# Antibody mutations against a Methylocystis STAS domain-containing protein

Target sequence: MKLEIAELDHGVLEILLSGRLDVDGALEIDEDFKNAVAGKRHVVVDLSNVDYLASLGIRTLVLGAKTASNIGGKLVVLAPQRNVEKVLRESNIDTLIPIIRDVAEVDLVFGL

Starting antibody Fv: VH: QVQLQQSGPELVKPGASVKISCKASGYTFTNSNINWVKQRPGQGLEWIGRISLFIDKTNYSEKFKGKATLTADKSSSTAYMHLSSLTSVDSAVYFCARNYGLHHLGRIFFYWGQGTSVTVSS VL: DILLTQSPAILSVSPGERVSLSCRASQSIKSYVHWYQQRTNGSPRPLIKYSKILASGIPSRFSGSGSGTDFTLNINSVESEDIADYFCQQASRNPVTFGAGTKLELK

The two are predicted to dock like this:
Amino acid sequence: MKLEIAELDHGVLEILLSGRLDVDGALEIDEDFKNAVAGKRHVVVDLSNVDYLASLGIRTLVLGAKTASNIGGKLVVLAPQRNVEKVLRESNIDTLIPIIRDVAEVDLVFGL
Amino acid sequence: QVQLQQSGPELVKPGASVKISCKASGYTFTNSNINWVKQRPGQGLEWIGRISLFIDKTNYSEKFKGKATLTADKSSSTAYMHLSSLTSVDSAVYFCARNYGLHHLGRIFFYWGQGTSVTVSS
Amino acid sequence: DILLTQSPAILSVSPGERVSLSCRASQSIKSYVHWYQQRTNGSPRPLIKYSKILASGIPSRFSGSGSGTDFTLNINSVESEDIADYFCQQASRNPVTFGAGTKLELK
């Protein structure tokens, strides 16, 4: 599991995750993910390179979303692969964490 | 914050080669592709190719295959474009440019070098 | 390759006028169009992202519209610092392509 960070226009934080977000993958990036999200109002987690999502990976996303929400922001997920999106929707995460498919929606989903 | 600094102007004879550098610096941590773009007066902008510094992969526009060769030195954060067998149609300003962000679709060239003028004179 | 046709090639205006610059794609590119400004001897600068979204730091007199094949850049009250070339770029399909540009001049 690999984590990369970029700042987009309007101060949006992009986090690109690559690989398997299983138990081992989630533990591997846990501290870096928490540190990246800390203090950020607008977070997009790009899941386009994530080919597997387990329950501990879901917890990582939910904790990040709560961190952003606690300072009046939000975390959204960008472009999950079909199998990963299915896991998110079957776990009802999509009611807590918006899922967008198109990078063009990033500024819009934050009202920017 | 992000800066792309290109090498200076080149005046060369037909048939010669030129190597242009593009040094990246800045605070922003990104996985960047360095793109190269040609601009002739009145012709607009033409994408030449891209080097993916992270995976050492190059992609070229079909029009520039055999003309341009892209390389990089990761330790100095510098990309290079070699142009071979120069003729008058190669006289142009050449830019390096980076996509901002990490997503693979909808690429925007947000950071541009200052341009390098190449003049091919007989 | 996707051809972008910009019109007019040259536009001469007085300060305060509203202008509209056209970019037409040879096939649908949805909203994956970006607009750039390039002043004399300068580098391209992003103005509008994804057809309609203003890039940060760009004055609100700039706006964009369109989807599919027909796109427009608007400047609602031209200022002298707006003298530049304006290019559209598509990012829907490889290779990325640019229009030939519109040169904006003051009368």

The target is a STAS domain-containing protein from Methylocystis. The site combines strand residues, including Glu4 to Asp9, Glu14, Leu16, Asp46 and Leu78, with loop residue Asp102 and a helix carrying Val103 to Leu108. Acidic and nonpolar side chains lie side by side here. CDR-H3 mainly covers the strands, while the light chain reaches the helix, Asp102 and Asp9.

Every structure and outcome here is computed, and none is measured. Residues are numbered sequentially along each chain. Each variant is compared with the parent sequence, meaning the best design so far.

## Heavy-chain F54R

What does arginine do in place of this CDR-H2 phenylalanine?

Result: Predicted binding is essentially unchanged. Phe54 only grazes target Glu4, whereas Arg54 lies against it and forms a salt bridge. That bridge brings no clear gain, and the parent sequence stays.

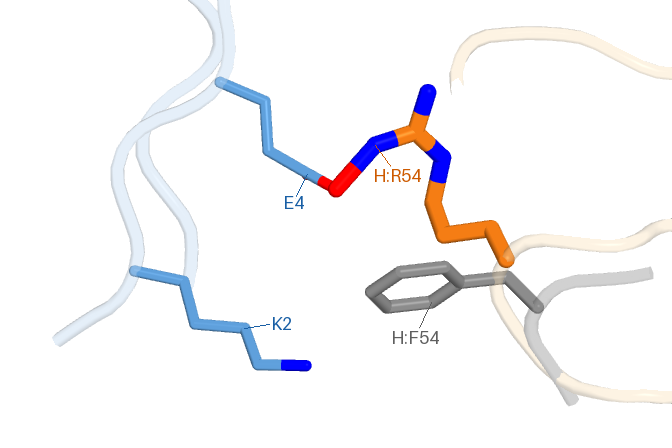
Heavy-chain F54R near target Lys2 and Glu4, with the old side chain gray, the new one orange and target residues blue. Throughout, dashed lines are the polar contacts of just the one model drawn; some don't hold up in repeat predictions, and the text doesn't count them.

## Heavy-chain N31K

How does lysine fare at this CDR-H1 position?

Result: Computed binding holds about level. Asn31 rests against target Glu4, but Lys31 finds no lasting partner despite its complementary charge. The original contact appears dispensable, and the mutation is not kept.

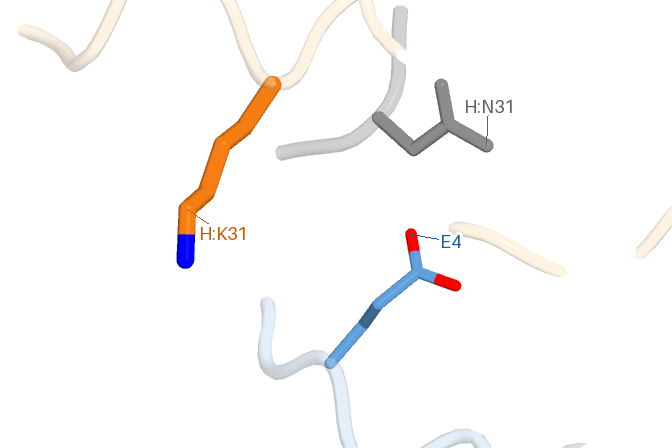
Heavy-chain N31K with target Glu4.

## Heavy-chain T30L and light-chain Y50L

What follows from placing leucine in both CDR-H1 and CDR-L2?

Result: Predicted binding is greatly reduced, and no reliable pose emerges. In the parent sequence, heavy-chain Thr30 only brushes target Ile5, while light-chain Tyr50 covers Val103 and Ala104. Losing that broad ring against the helix may matter, but the mutations are not tested separately.

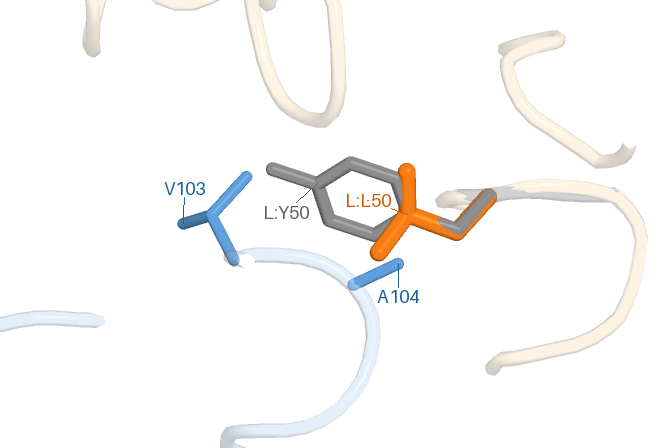
Light-chain Y50L laid onto the parent pose, with target Val103 and Ala104.

## Heavy-chain Y100L

How does leucine compare with tyrosine in CDR-H3?

Result: Computed binding goes up. Leu100 lies against target Leu8 and Asp9, as Tyr100 does, and light-chain Ser56 gains contact with target His10. A more compact hydrophobic side chain may fit better beside Leu8. This variant becomes the parent sequence.

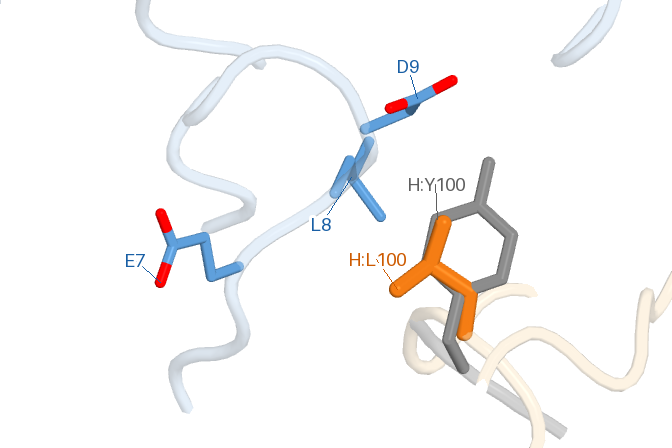
Heavy-chain Y100L with target Glu7, Leu8 and Asp9.

## Heavy-chain F54R and light-chain I53R

What happens with arginine in both CDR-H2 and CDR-L2?

Result: Predicted binding is improved. Heavy-chain Arg54 adds a salt bridge to the existing contact with target Glu4, although it approaches the like-charged Lys2. Light-chain Ile53 here touches target Asp107, whereas Arg53 also reaches Leu108 and hydrogen-bonds to the Leu112 backbone. Heavy-chain Asn31 gains a hydrogen bond to the target Ile5 backbone.

F54R alone makes little difference in the starting design, but I53R is never tested alone, so the credit belongs to the pair. Both join Y100L in the parent sequence.

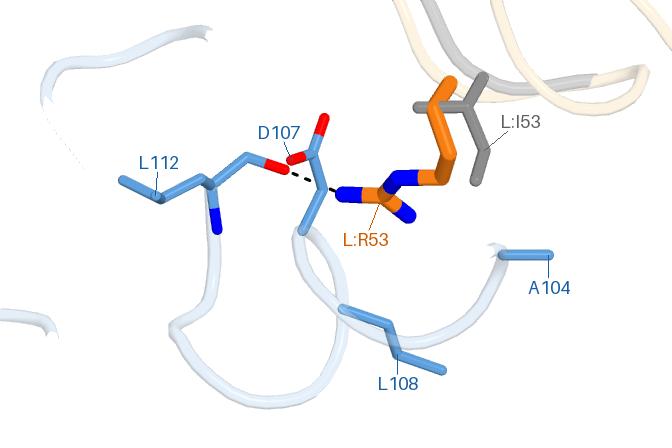
Light-chain I53R with target Ala104, Asp107, Leu108 and Leu112.

## Heavy-chain L105P

What is the effect of proline at this CDR-H3 position?

Result: Computed binding goes down sharply. Both leucine and proline merely skim target Val103. However, heavy-chain His103 loses its backbone hydrogen bond to target Glu14 and its contacts with Leu78 and Val103, while gaining contact with Leu16. Proline restricts the backbone, so it probably reshapes the loop and displaces the histidine. The parent sequence stays.

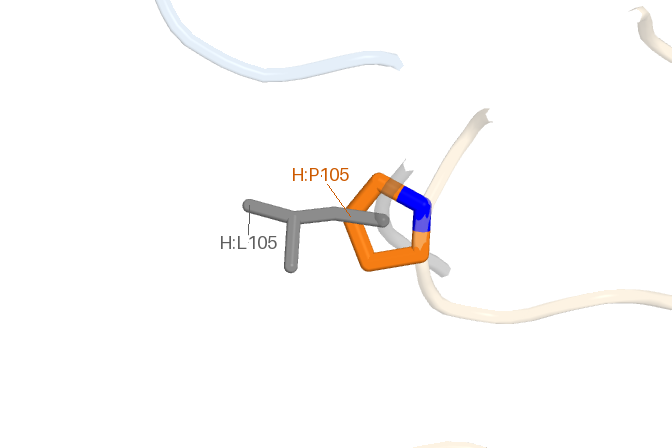
Heavy-chain L105P, with no target residue close enough to be drawn.

## Heavy-chain F110Y and light-chain Y32L

How do these aromatic replacements in CDR-H3 and CDR-L1 fare together?

Result: The variant is far inferior by the score. Heavy-chain Tyr110 keeps the phenylalanine's contact with target Asp9. Light-chain Leu32 only grazes Asp102 and Val103, giving up the tyrosine's packing and hydrogen bond with Asp102. Light-chain Arg53 also loses contact with Asp107, and Ser56 loses a hydrogen bond to Asp9. The light chain seems to loosen, though either mutation could contribute.

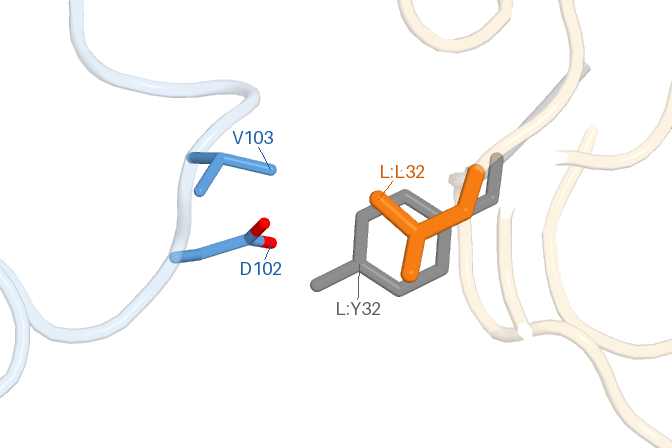
Light-chain Y32L with target Asp102 and Val103.

## Heavy-chain G101S and H103R

What do serine and arginine bring to the middle of CDR-H3?

Result: Predicted binding falls steeply. Gly101 sits lightly by target Ala6, Leu8 and Glu14, and Ser101 adds a hydrogen bond to Glu14. Arg103 forms a salt bridge with Asp46 and a hydrogen bond to Ser48, but lacks the histidine's backbone bond to Glu14 and its packing on Leu78 and Val103. The new polar contacts apparently cannot replace that fit, although the blame cannot be divided between the mutations.

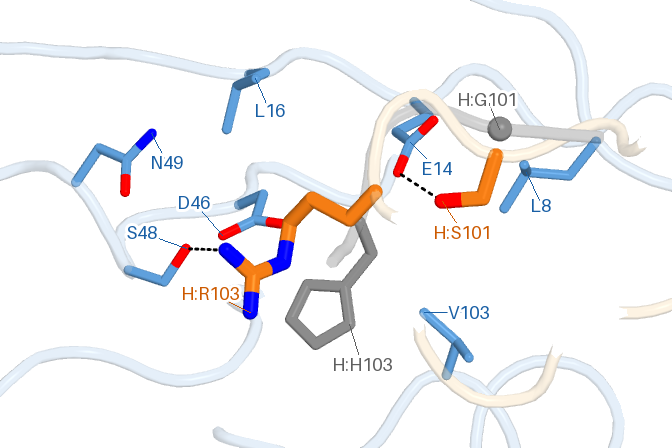
Heavy-chain G101S and H103R, with target residues including Glu14, Asp46, Ser48 and Val103.

## Heavy-chain L100R and L102S

What if both of these CDR-H3 leucines become polar?

Result: Predicted binding is much reduced, with no dependable pose. In the parent sequence, Leu100 meets target Leu8 and Asp9, and Leu102 spreads across Glu4, Ile5, Ala6, Glu14 and Leu16. Arginine and serine probably remove too much nonpolar surface, even with acidic partners nearby.

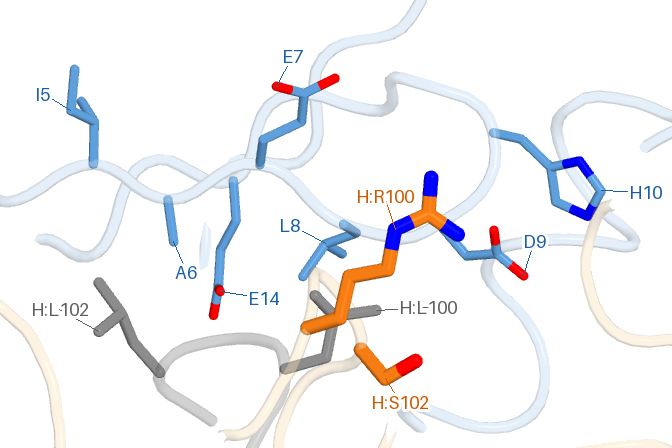
Heavy-chain L100R and L102S laid onto the parent pose, with target residues including Ala6, Leu8, Asp9 and Glu14.

## Heavy-chain L100Q and light-chain Y32F

How does glutamine in CDR-H3 combine with phenylalanine in CDR-L1?

Result: Computed binding drops a long way, and the antibody cannot be placed with confidence. Heavy-chain Gln100 puts an amide where leucine meets target Leu8. Light-chain Phe32 retains the ring but lacks the hydroxyl that can bond to target Asp102. Either change could be responsible.

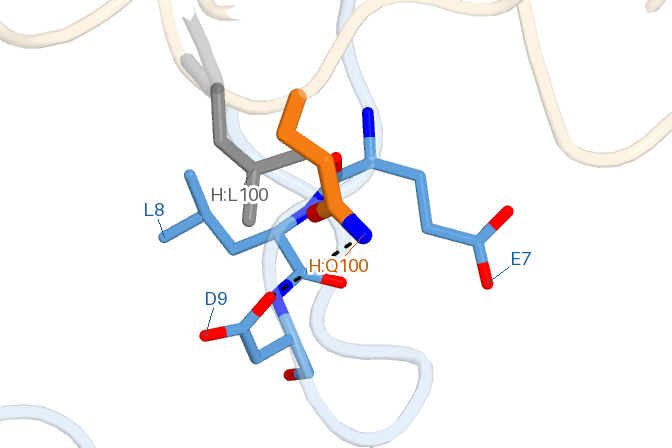
Heavy-chain L100Q with target Glu7, Leu8 and Asp9.

## Heavy-chain L100S

What does serine alone do at position 100?

Result: By the score, this variant is greatly inferior. Ser100 hydrogen-bonds to the target Glu7 backbone but abandons the packing on Leu8 and Asp9. Heavy-chain Asn31 also loses its bond to Ile5. Taken with the tyrosine, leucine, arginine and glutamine variants, this suggests that the position needs substantial hydrophobic surface.

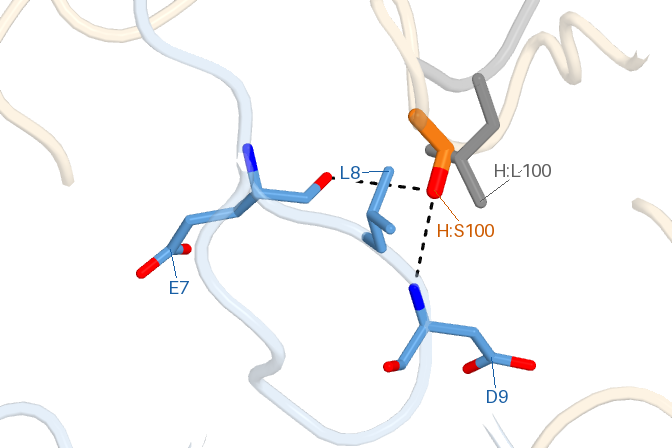
Heavy-chain L100S with target Glu7, Leu8 and Asp9.

## Heavy-chain N31H and light-chain K49L

What comes of pairing a CDR-H1 histidine with a framework leucine?

Result: Predicted binding is strongly reduced, and no trustworthy pose remains. In the parent sequence, heavy-chain Asn31 bonds to the target Ile5 backbone, while light-chain Lys49 forms salt bridges with Asp9 and Asp107. Leucine cannot balance those acids, a plausible cause, although N31H may also contribute.

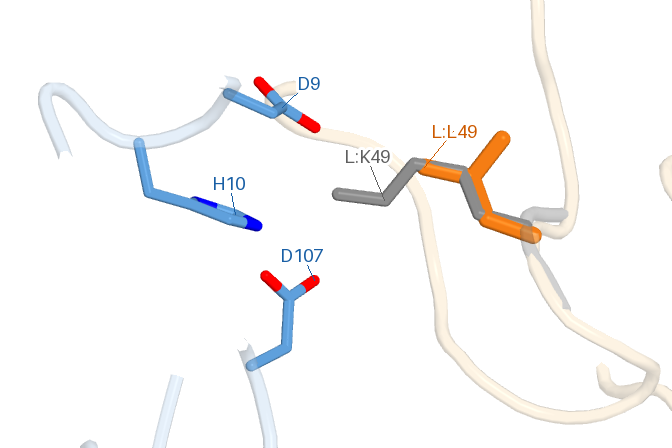
Light-chain K49L laid onto the parent pose, with target Asp9, His10 and Asp107.

## Heavy-chain L102V

How does valine compare with leucine at this CDR-H3 position?

Result: Computed binding goes down heavily. Val102 keeps the backbone hydrogen bond to target Glu14 and the contact with Leu16, but no longer packs against Glu4, Ile5, Ala6 or Glu14. Heavy-chain Gly101 gains a backbone bond with Glu7, while His103 loses its own to Glu14. Valine is hydrophobic too, so leucine's reach and shape seem to matter.

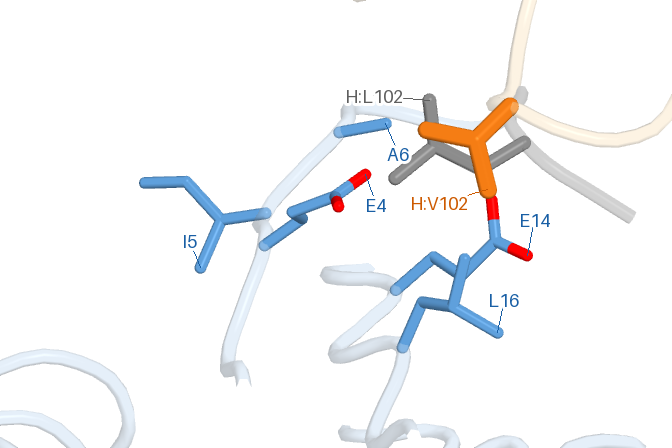
Heavy-chain L102V with target Glu4, Ile5, Ala6, Glu14 and Leu16.

## Heavy-chain G101P and light-chain K49H

What happens with proline in CDR-H3 and histidine in the framework?

Result: The variant proves far inferior by the score and has no convincing pose. Replacing heavy-chain Gly101 with proline restricts the loop beside target Ala6, Leu8 and Glu14. Light-chain His49 is shorter than lysine and mostly neutral, so probably bridges Asp9 and Asp107 poorly. Their separate effects are unknown.

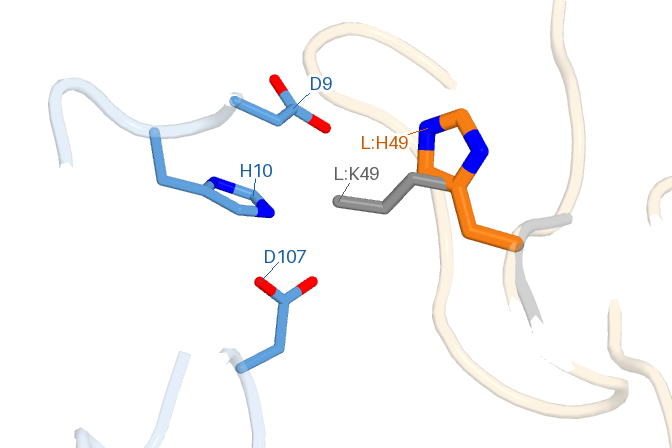
Light-chain K49H laid onto the parent pose, with target Asp9, His10 and Asp107.

## Light-chain Y32K

What does lysine do in place of this CDR-L1 tyrosine?

Result: Predicted binding is sharply reduced. Tyr32 lies against target Asp102 and hydrogen-bonds to it, whereas Lys32 holds no stable contact. The pose shifts: heavy-chain Asn31 loses its bond to target Ile5, and heavy-chain His103 loses its bond to Asp46 and its contact with Leu78. Together with the leucine and phenylalanine variants, this suggests that tyrosine's ring and hydroxyl help position the antibody.

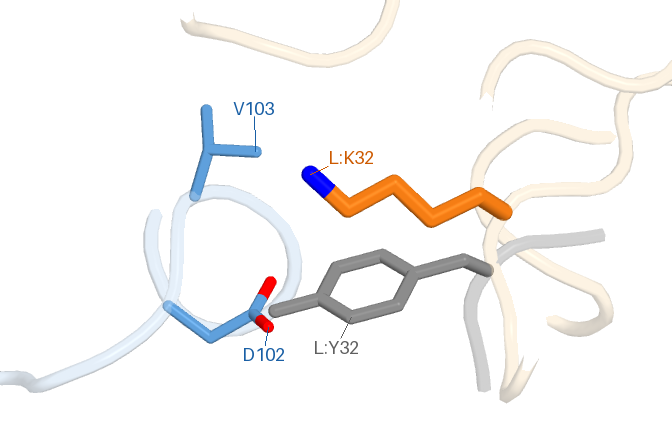
Light-chain Y32K with target Asp102 and Val103.

## Light-chain R53L

How does leucine compare with arginine in CDR-L2?

Result: Computed binding stays much the same. Leu53 retains the packing on target Asp107 and Leu108 but lacks the hydrogen bond to Leu112. Neither that bond nor the positive charge appears essential. The parent sequence keeps Arg53.

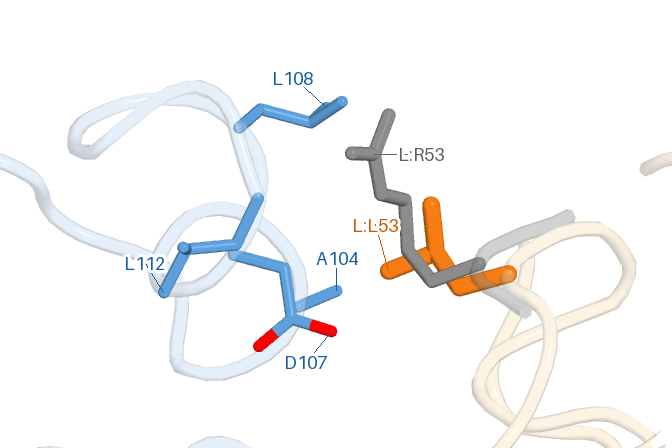
Light-chain R53L with target Ala104, Asp107, Leu108 and Leu112.

## The resulting design

The best design carries heavy-chain F54R and Y100L with light-chain I53R. Its predicted binding is improved over the start, and its interface is modelled with confidence.

Final sequence: VH: QVQLQQSGPELVKPGASVKISCKASGYTFTNSNINWVKQRPGQGLEWIGRISLRIDKTNYSEKFKGKATLTADKSSSTAYMHLSSLTSVDSAVYFCARNLGLHHLGRIFFYWGQGTSVTVSS VL: DILLTQSPAILSVSPGERVSLSCRASQSIKSYVHWYQQRTNGSPRPLIKYSKRLASGIPSRFSGSGSGTDFTLNINSVESEDIADYFCQQASRNPVTFGAGTKLELK

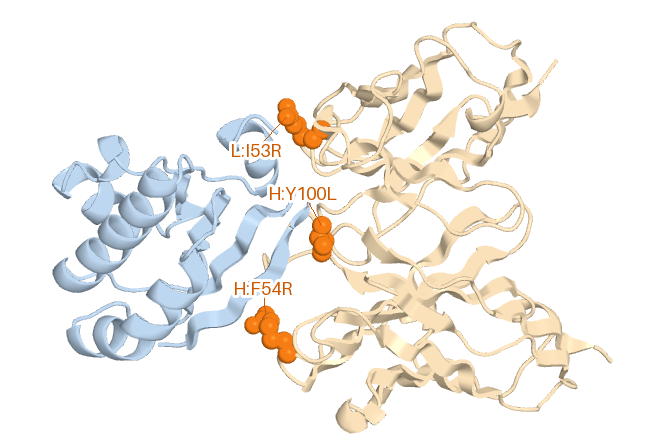
The final complex, with the target pale blue, the antibody pale orange and side chains that differ from the start as orange spheres.

## What this target wants from a binder

The predictions favor hydrophobic CDR-H3 side chains fitted to the target's strands: heavy-chain Leu100 against Leu8 and Asp9, and Leu102 across the patch around Ala6 and Leu16. They also support keeping heavy-chain Gly101 and His103, the latter bonding to target Glu14 and Asp46, though both are changed only in paired mutations.

On the light chain, they favor Tyr32 at target Asp102. Paired mutations also point to positively charged Lys49 between Asp9 and Asp107, and aromatic Tyr50 over Val103 and Ala104. Light-chain position 53 accepts arginine or leucine, and heavy-chain positions 31 and 54 show some tolerance.

The predictions argue against small or polar replacements for heavy-chain Leu100 and Leu102, proline at heavy-chain position 105, and trading close packing for a new polar bond. Although the site is acidic, added positive charge alone brings no predicted gain.